The target was a SpoIIAA-like protein from Pontibacter.

Target sequence: MLSVHKNQEQLVHSSDYLEIKVNVKDRVLISDWQGWLDTTKGHSGCTKILELVNEFKITKILNDNSKVTGHSGDTTWMAKVWTPGLREAGVQYFAWVYSYEFFTQLEIDNTIDRSTGIAMRTFFIQEDARQWLQQF

Starting minibinder: GKLKFTPEEEELLDKIEKLGKEIAKENGINYKKMFPFTRENGDEYFGTAMELLIYRLFRLSKLYKYMTPKQKEKFLEIVATLKRLYKQQ

Co-folded model of the target and the binder:
Amino acid sequence: MLSVHKNQEQLVHSSDYLEIKVNVKDRVLISDWQGWLDTTKGHSGCTKILELVNEFKITKILNDNSKVTGHSGDTTWMAKVWTPGLREAGVQYFAWVYSYEFFTQLEIDNTIDRSTGIAMRTFFIQEDARQWLQQF
Amino acid sequence: GKLKFTPEEEELLDKIEKLGKEIAKENGINYKKMFPFTRENGDEYFGTAMELLIYRLFRLSKLYKYMTPKQKEKFLEIVATLKRLYKQQ
Repeated sequence: MLSVHKNQEQLVHSSDYLEIKVNVKDRVLISDWQGWLDTTKGHSGCTKILELVNEFKITKILNDNSKVTGHSGDTTWMAKVWTPGLREAGVQYFAWVYSYEFFTQLEIDNTIDRSTGIAMRTFFIQEDARQWLQQF
Repeated sequence: GKLKFTPEEEELLDKIEKLGKEIAKENGINYKKMFPFTRENGDEYFGTAMELLIYRLFRLSKLYKYMTPKQKEKFLEIVATLKRLYKQQ
């Protein structure tokens, strides 16, 4: 088991439902979501992620939903707008840590199934996702 | 009334129960506290067998960090099966 050097990450965004950290050297963005995510929170957070991906030239994303308790998401917007935007901005690898909430997992699966041009993989814990991304 | 289970739903419920009890025993976790809603009392809280299955899988997933690699394989099979059964409804 290899660990990721967390002290090289800098906090670049914080709200009551989303913290975003970046590792500029490794071009990694870590999005740590929590709580109940309505469509407004989802859109706002995803838009901020895309802004930061462009700003820091991110190529790898660790998107962590393990603290998300429910989701009222817009999977069509995520698949048609958000993930294509990430791909166009240069994102090559996307690790998605599942929520334990069943319907949120189905939404994640649906978004991944409809996304192209990014190597996407799911995990149940963040450490496994970090280990996978470290290989690139 | 009692919840009605298809044979596939009954089999999956048994797998969730077996795996949850195994993990709880191995890690000193109180099984009844982790799984308060069962086949026997679930109709007081859930309208369908599928709803109870989804709830029990959610509770099982909370034990993921305690699972051995073999238990994780069984868990992932259970998750995939429930997703398939749900989509078939």

All structures and binding effects here are model predictions, and experiments might show something different.

Relative to the starting design, I54T made the predicted interaction with the target weaker. Ile54, on the binder's second helix, rested against the target's Phe102, and threonine still reached that ring. Being smaller and more polar, it probably made a poorer partner for an aromatic surface. The starting design remained the incumbent, the best so far.

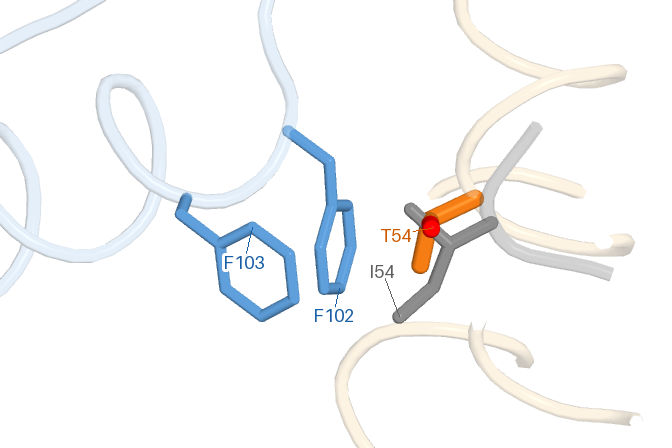
I54T beside the target's Phe102 and Phe103, with the old side chain in gray, the new one in orange and target residues in blue. Dashes in these pictures mark polar contacts in a single prediction; the text goes by what most predictions agree on, which may be fewer bonds.

With F75W installed, the design was predicted to be an inferior binder. Phe75, on the binder's third helix, lay against the target's Phe124, as did the tryptophan, and the binder's Tyr64 even picked up a contact with the target's Tyr100. The contacts don't explain the loss, though the larger ring may have fitted less comfortably.

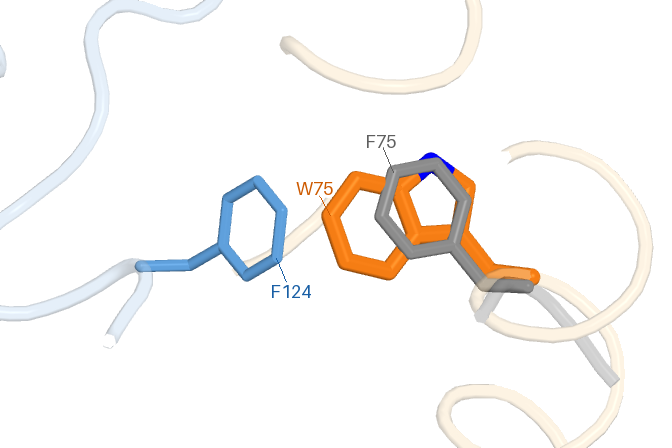
F75W next to the target's Phe124.

The computed affinity with Y86L trailed the incumbent's by a wide margin. From the third helix, Tyr86 had spanned the target's Phe102, Phe103 and Leu106. With leucine, the model could not place the binder reliably, so there were no new contacts to compare. A short, branched side chain may have lacked the reach for this patch.

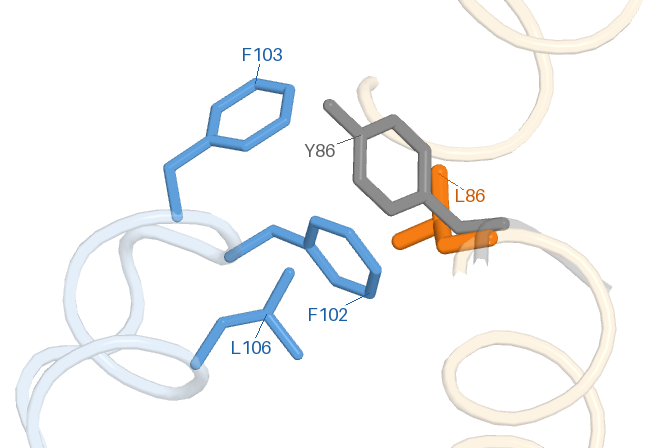
Y86L laid onto the earlier design's pose, with the target's Phe102, Phe103 and Leu106.

Per the model, S61N probably boosted affinity for the target. Ser61, on the second helix, had touched the target's Tyr100, while asparagine met both Tyr100 and Phe124. A little extra length seems to have let it bridge these loop residues without adding much bulk. This design became the incumbent.

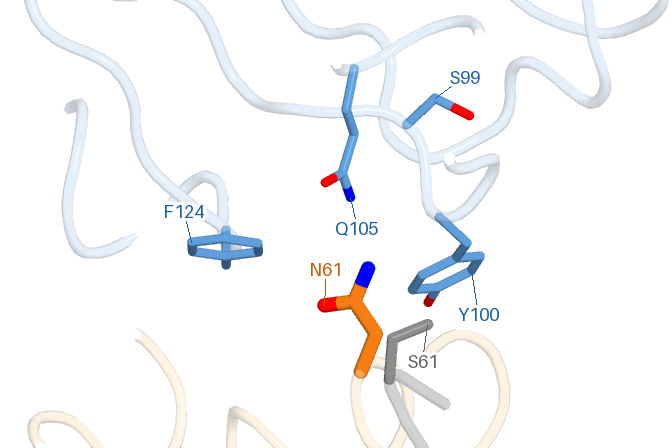
S61N among the target's Ser99, Tyr100, Gln105 and Phe124.

Relative to the new incumbent, I54Y made the modelled interaction far weaker. Ile54 had been nestled against the target's Phe102 and Phe103, and the tyrosine version yielded no trustworthy arrangement of the complex. Together with the threonine result, this suggested a site suited to a medium-sized hydrophobic side chain. Isoleucine stayed.

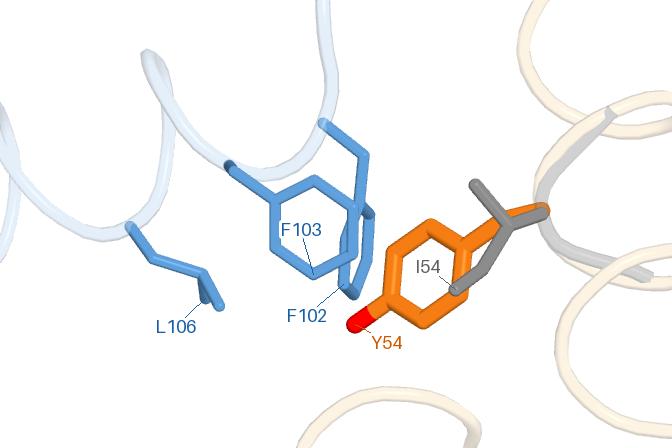
I54Y laid onto the earlier design's pose, with the target's Phe102, Phe103 and Leu106.

With V79R installed, the design came out as a superior binder in the prediction. Val79, on the third helix, had only grazed the target's Gln105 and Phe124. Arginine lay against the target's Tyr98 and Phe124, hydrogen-bonded to Tyr98 and Gln105, and formed a salt bridge with Asp109. The binder's Asn61 also gained a hydrogen bond to Gln105.

Arginine likely suited this mixed surface because its long stem can run alongside aromatic rings while its charged tip reaches polar partners. V79R was carried forward with S61N.

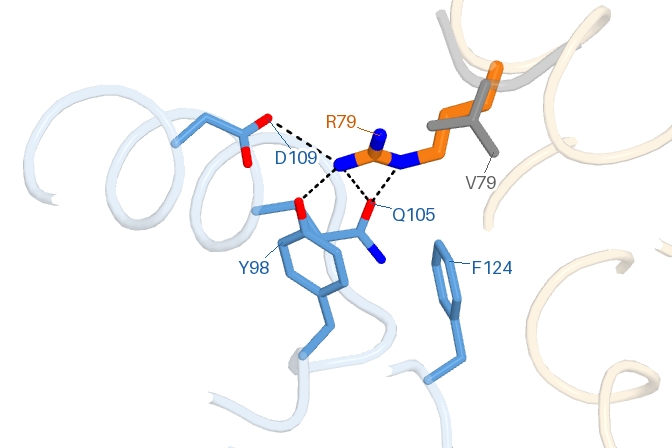
V79R with the target's Tyr98, Gln105, Asp109 and Phe124.

The predicted affinity with L76F fell short of the incumbent's. Leucine and phenylalanine at this third-helix position both contacted the target's Phe124, so the ring brought no new partner. As at neighboring position 75, extra bulk may have disturbed an adequate fit, though the contacts alone don't show why. Leu76 was kept.

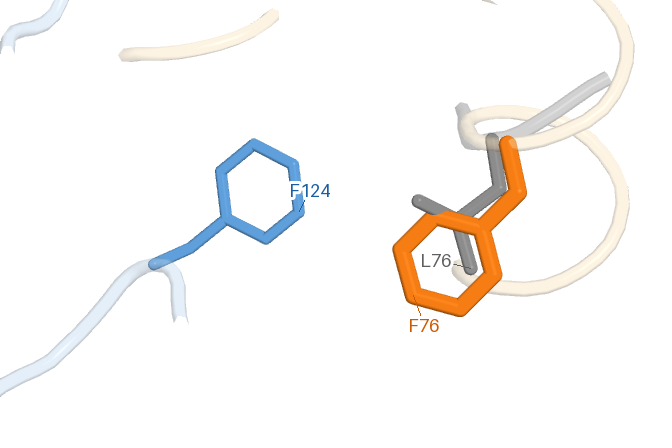
L76F next to the target's Phe124.

According to the model, L57Y probably raised affinity a great deal. Leu57, on the second helix, had leaned on the target's Phe102. Tyrosine preserved that contact and extended to the target's Gln105, both packing against it and forming a hydrogen bond. The gain plausibly came from offering a ring to the hydrophobic neighbor and a hydroxyl to the polar one. L57Y joined S61N and V79R in the incumbent.

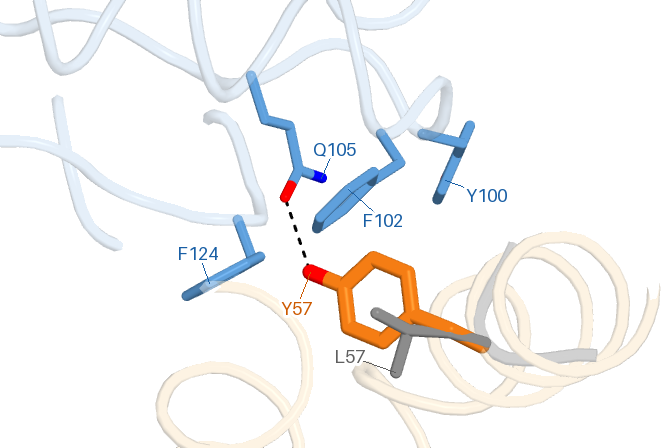
L57Y with the target's Tyr100, Phe102, Gln105 and Phe124.

Compared with that incumbent, K72R made the predicted interaction neither stronger nor weaker. Lys72, on the third helix, had just brushed the target's Asp128, and arginine formed a salt bridge with it. Charge pairs at the rim of an interface compete with water, which may be why this one brought no clear benefit. The mutation was not kept.

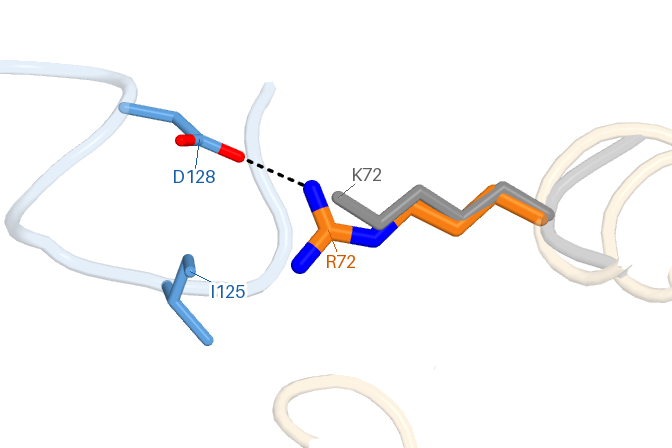
K72R near the target's Ile125 and Asp128.

With Q88E installed, the design was modelled as a roughly equivalent binder. Neither glutamine nor glutamate at this spot near the end of the third helix made lasting contact with the target, so the added negative charge presumably had little to act on. The incumbent stood.

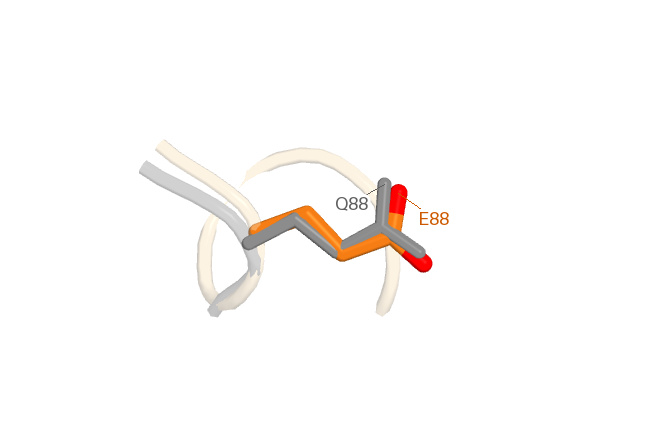
Q88E, with no target residue close enough to be drawn.

The expected affinity with K62Q about equaled the incumbent's. Lys62, on the second helix, sat against the target's Tyr100, and glutamine did the same. That contact apparently relied on the side chain's carbon stem more than on its charge. Lysine remained in place.

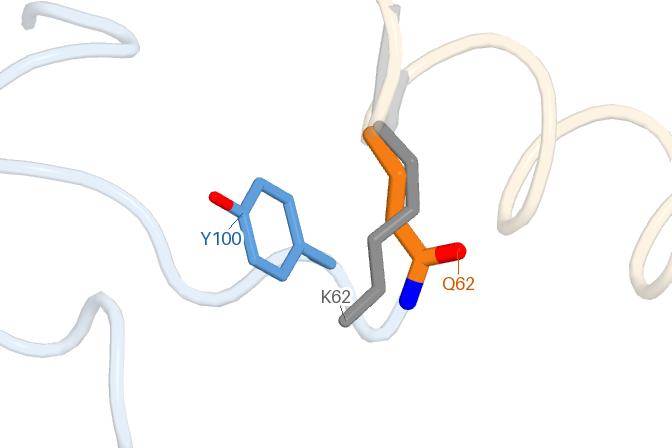
K62Q beside the target's Tyr100.

Per the model, N61W probably lowered affinity sharply. In the incumbent, Asn61 rested on the target's Tyr100, and tryptophan reached Phe124 as well. However, the binder's Lys62 lost the target's Tyr100, and its Tyr64 lost the target's Ile125. The bulky indole may have made its own contact by propping its neighbors away, and it was dropped.

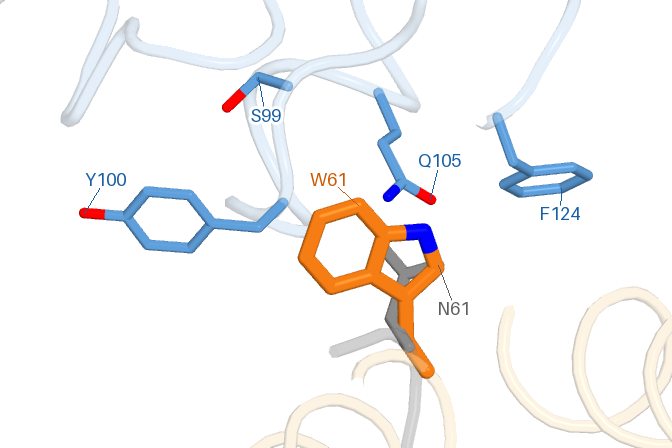
N61W among the target's Ser99, Tyr100, Gln105 and Phe124.

Relative to the incumbent, R56Q left the computed interaction about as strong as before. Although position 56 adjoined Tyr57 on the binder's second helix, neither arginine nor glutamine there engaged the target consistently. Consecutive side chains on a helix point about 100 degrees apart, so close neighbors can have very different jobs. Arg56 stayed.

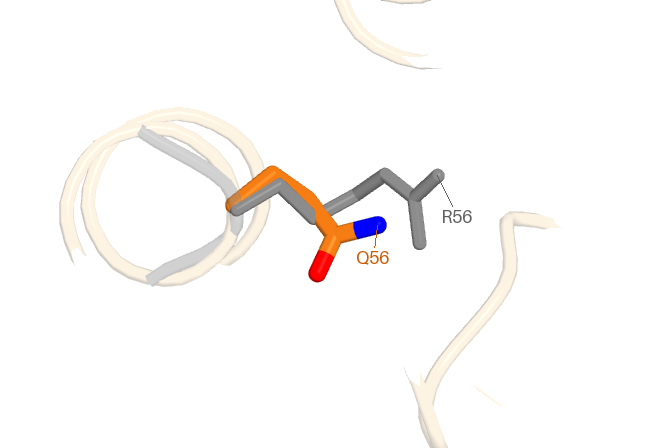
R56Q, with no target residue near enough to be shown.

With N61S installed, restoring the original serine, the design was predicted to be a far inferior binder. Where asparagine had packed against the target's Tyr100, serine hardly reached it. The binder's Tyr64 also lost the target's Ile125, and its Arg79 no longer lay against the target's Phe124. With serine seemingly too small and tryptophan too large, asparagine may have been the size that kept the surrounding residues seated. It was retained.

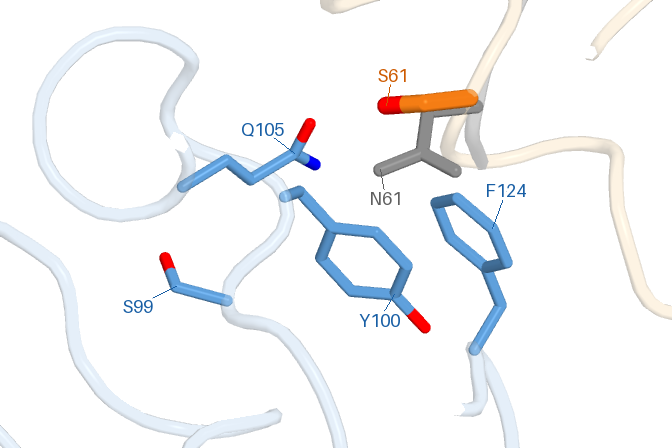
N61S among the target's Ser99, Tyr100, Gln105 and Phe124.

The modelled affinity with Y86Q roughly matched the incumbent's. Glutamine kept tyrosine's contacts with the target's Phe102 and Phe103 but gave up Leu106, so an aromatic ring did not appear essential. Glutamine's greater reach or polar tip might explain why it fared better than leucine, although leucine was tried in an earlier design and the comparison was indirect. Tyr86 stayed.

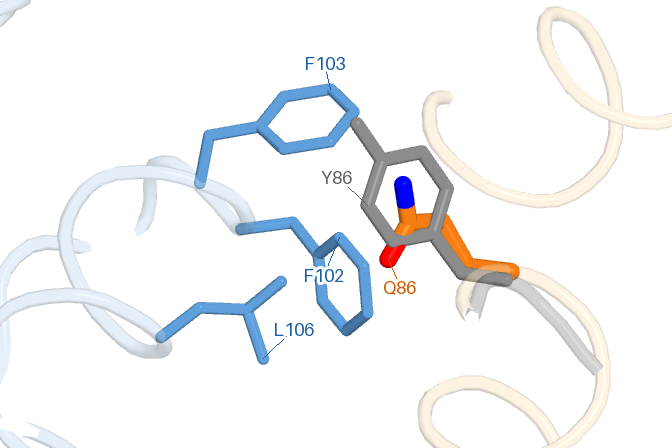
Y86Q with the target's Phe102, Phe103 and Leu106.

In the model, K62L probably did not alter affinity appreciably. Leucine lay against the target's Tyr100, just as lysine and glutamine had. Charged, polar and hydrophobic side chains all fared alike, suggesting that some carbon surface beside the ring was enough. The incumbent was unchanged.

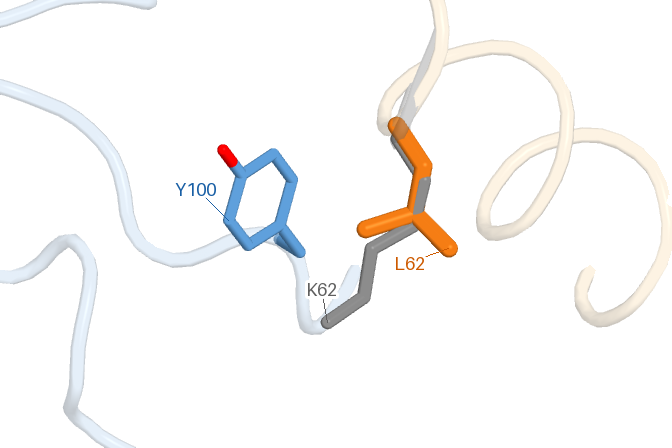
K62L beside the target's Tyr100.

The best design overall was L57Y+S61N+V79R, which was predicted to bind far better than the start and had a confidently modelled interface.

Final sequence: GKLKFTPEEEELLDKIEKLGKEIAKENGINYKKMFPFTRENGDEYFGTAMELLIYRYFRLNKLYKYMTPKQKEKFLEIRATLKRLYKQQ

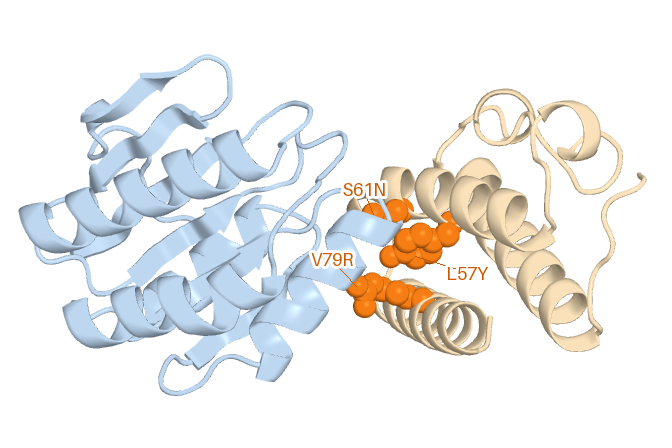
The whole final complex, with the target in pale blue, the binder in pale orange and the side chains of L57Y+S61N+V79R as orange spheres.

Taken together, the predictions favored a binder whose second and third helices covered the target's aromatic residues. Binder residues Ile54, Tyr57, Leu82, Lys83 and Tyr86 gathered around the target's Phe102, with some extending to Phe103 or Leu106. The binder's Phe58, Asn61 and Lys62 covered the target's Tyr100, while its Tyr64, Phe75, Leu76 and Arg79 met the target's Phe124. Positions 58, 64, 82 and 83 were never varied, so their roles rested on modelled contacts alone.

The favored mutations combined packing with polar chemistry: a tyrosine at 57 that hydrogen-bonded to the target's Gln105, a mid-sized asparagine at 61, and a long, positively charged arginine at 79 that reached the target's Tyr98, Gln105 and Asp109. Position 54 did best with isoleucine, and 86 accepted tyrosine or glutamine, both long with polar tips. The changes tried at 56, 62, 72 and 88 made little difference. The predictions argued against larger rings at 75 or added bulk at 76, threonine or tyrosine at 54, serine or tryptophan at 61, and leucine at 86.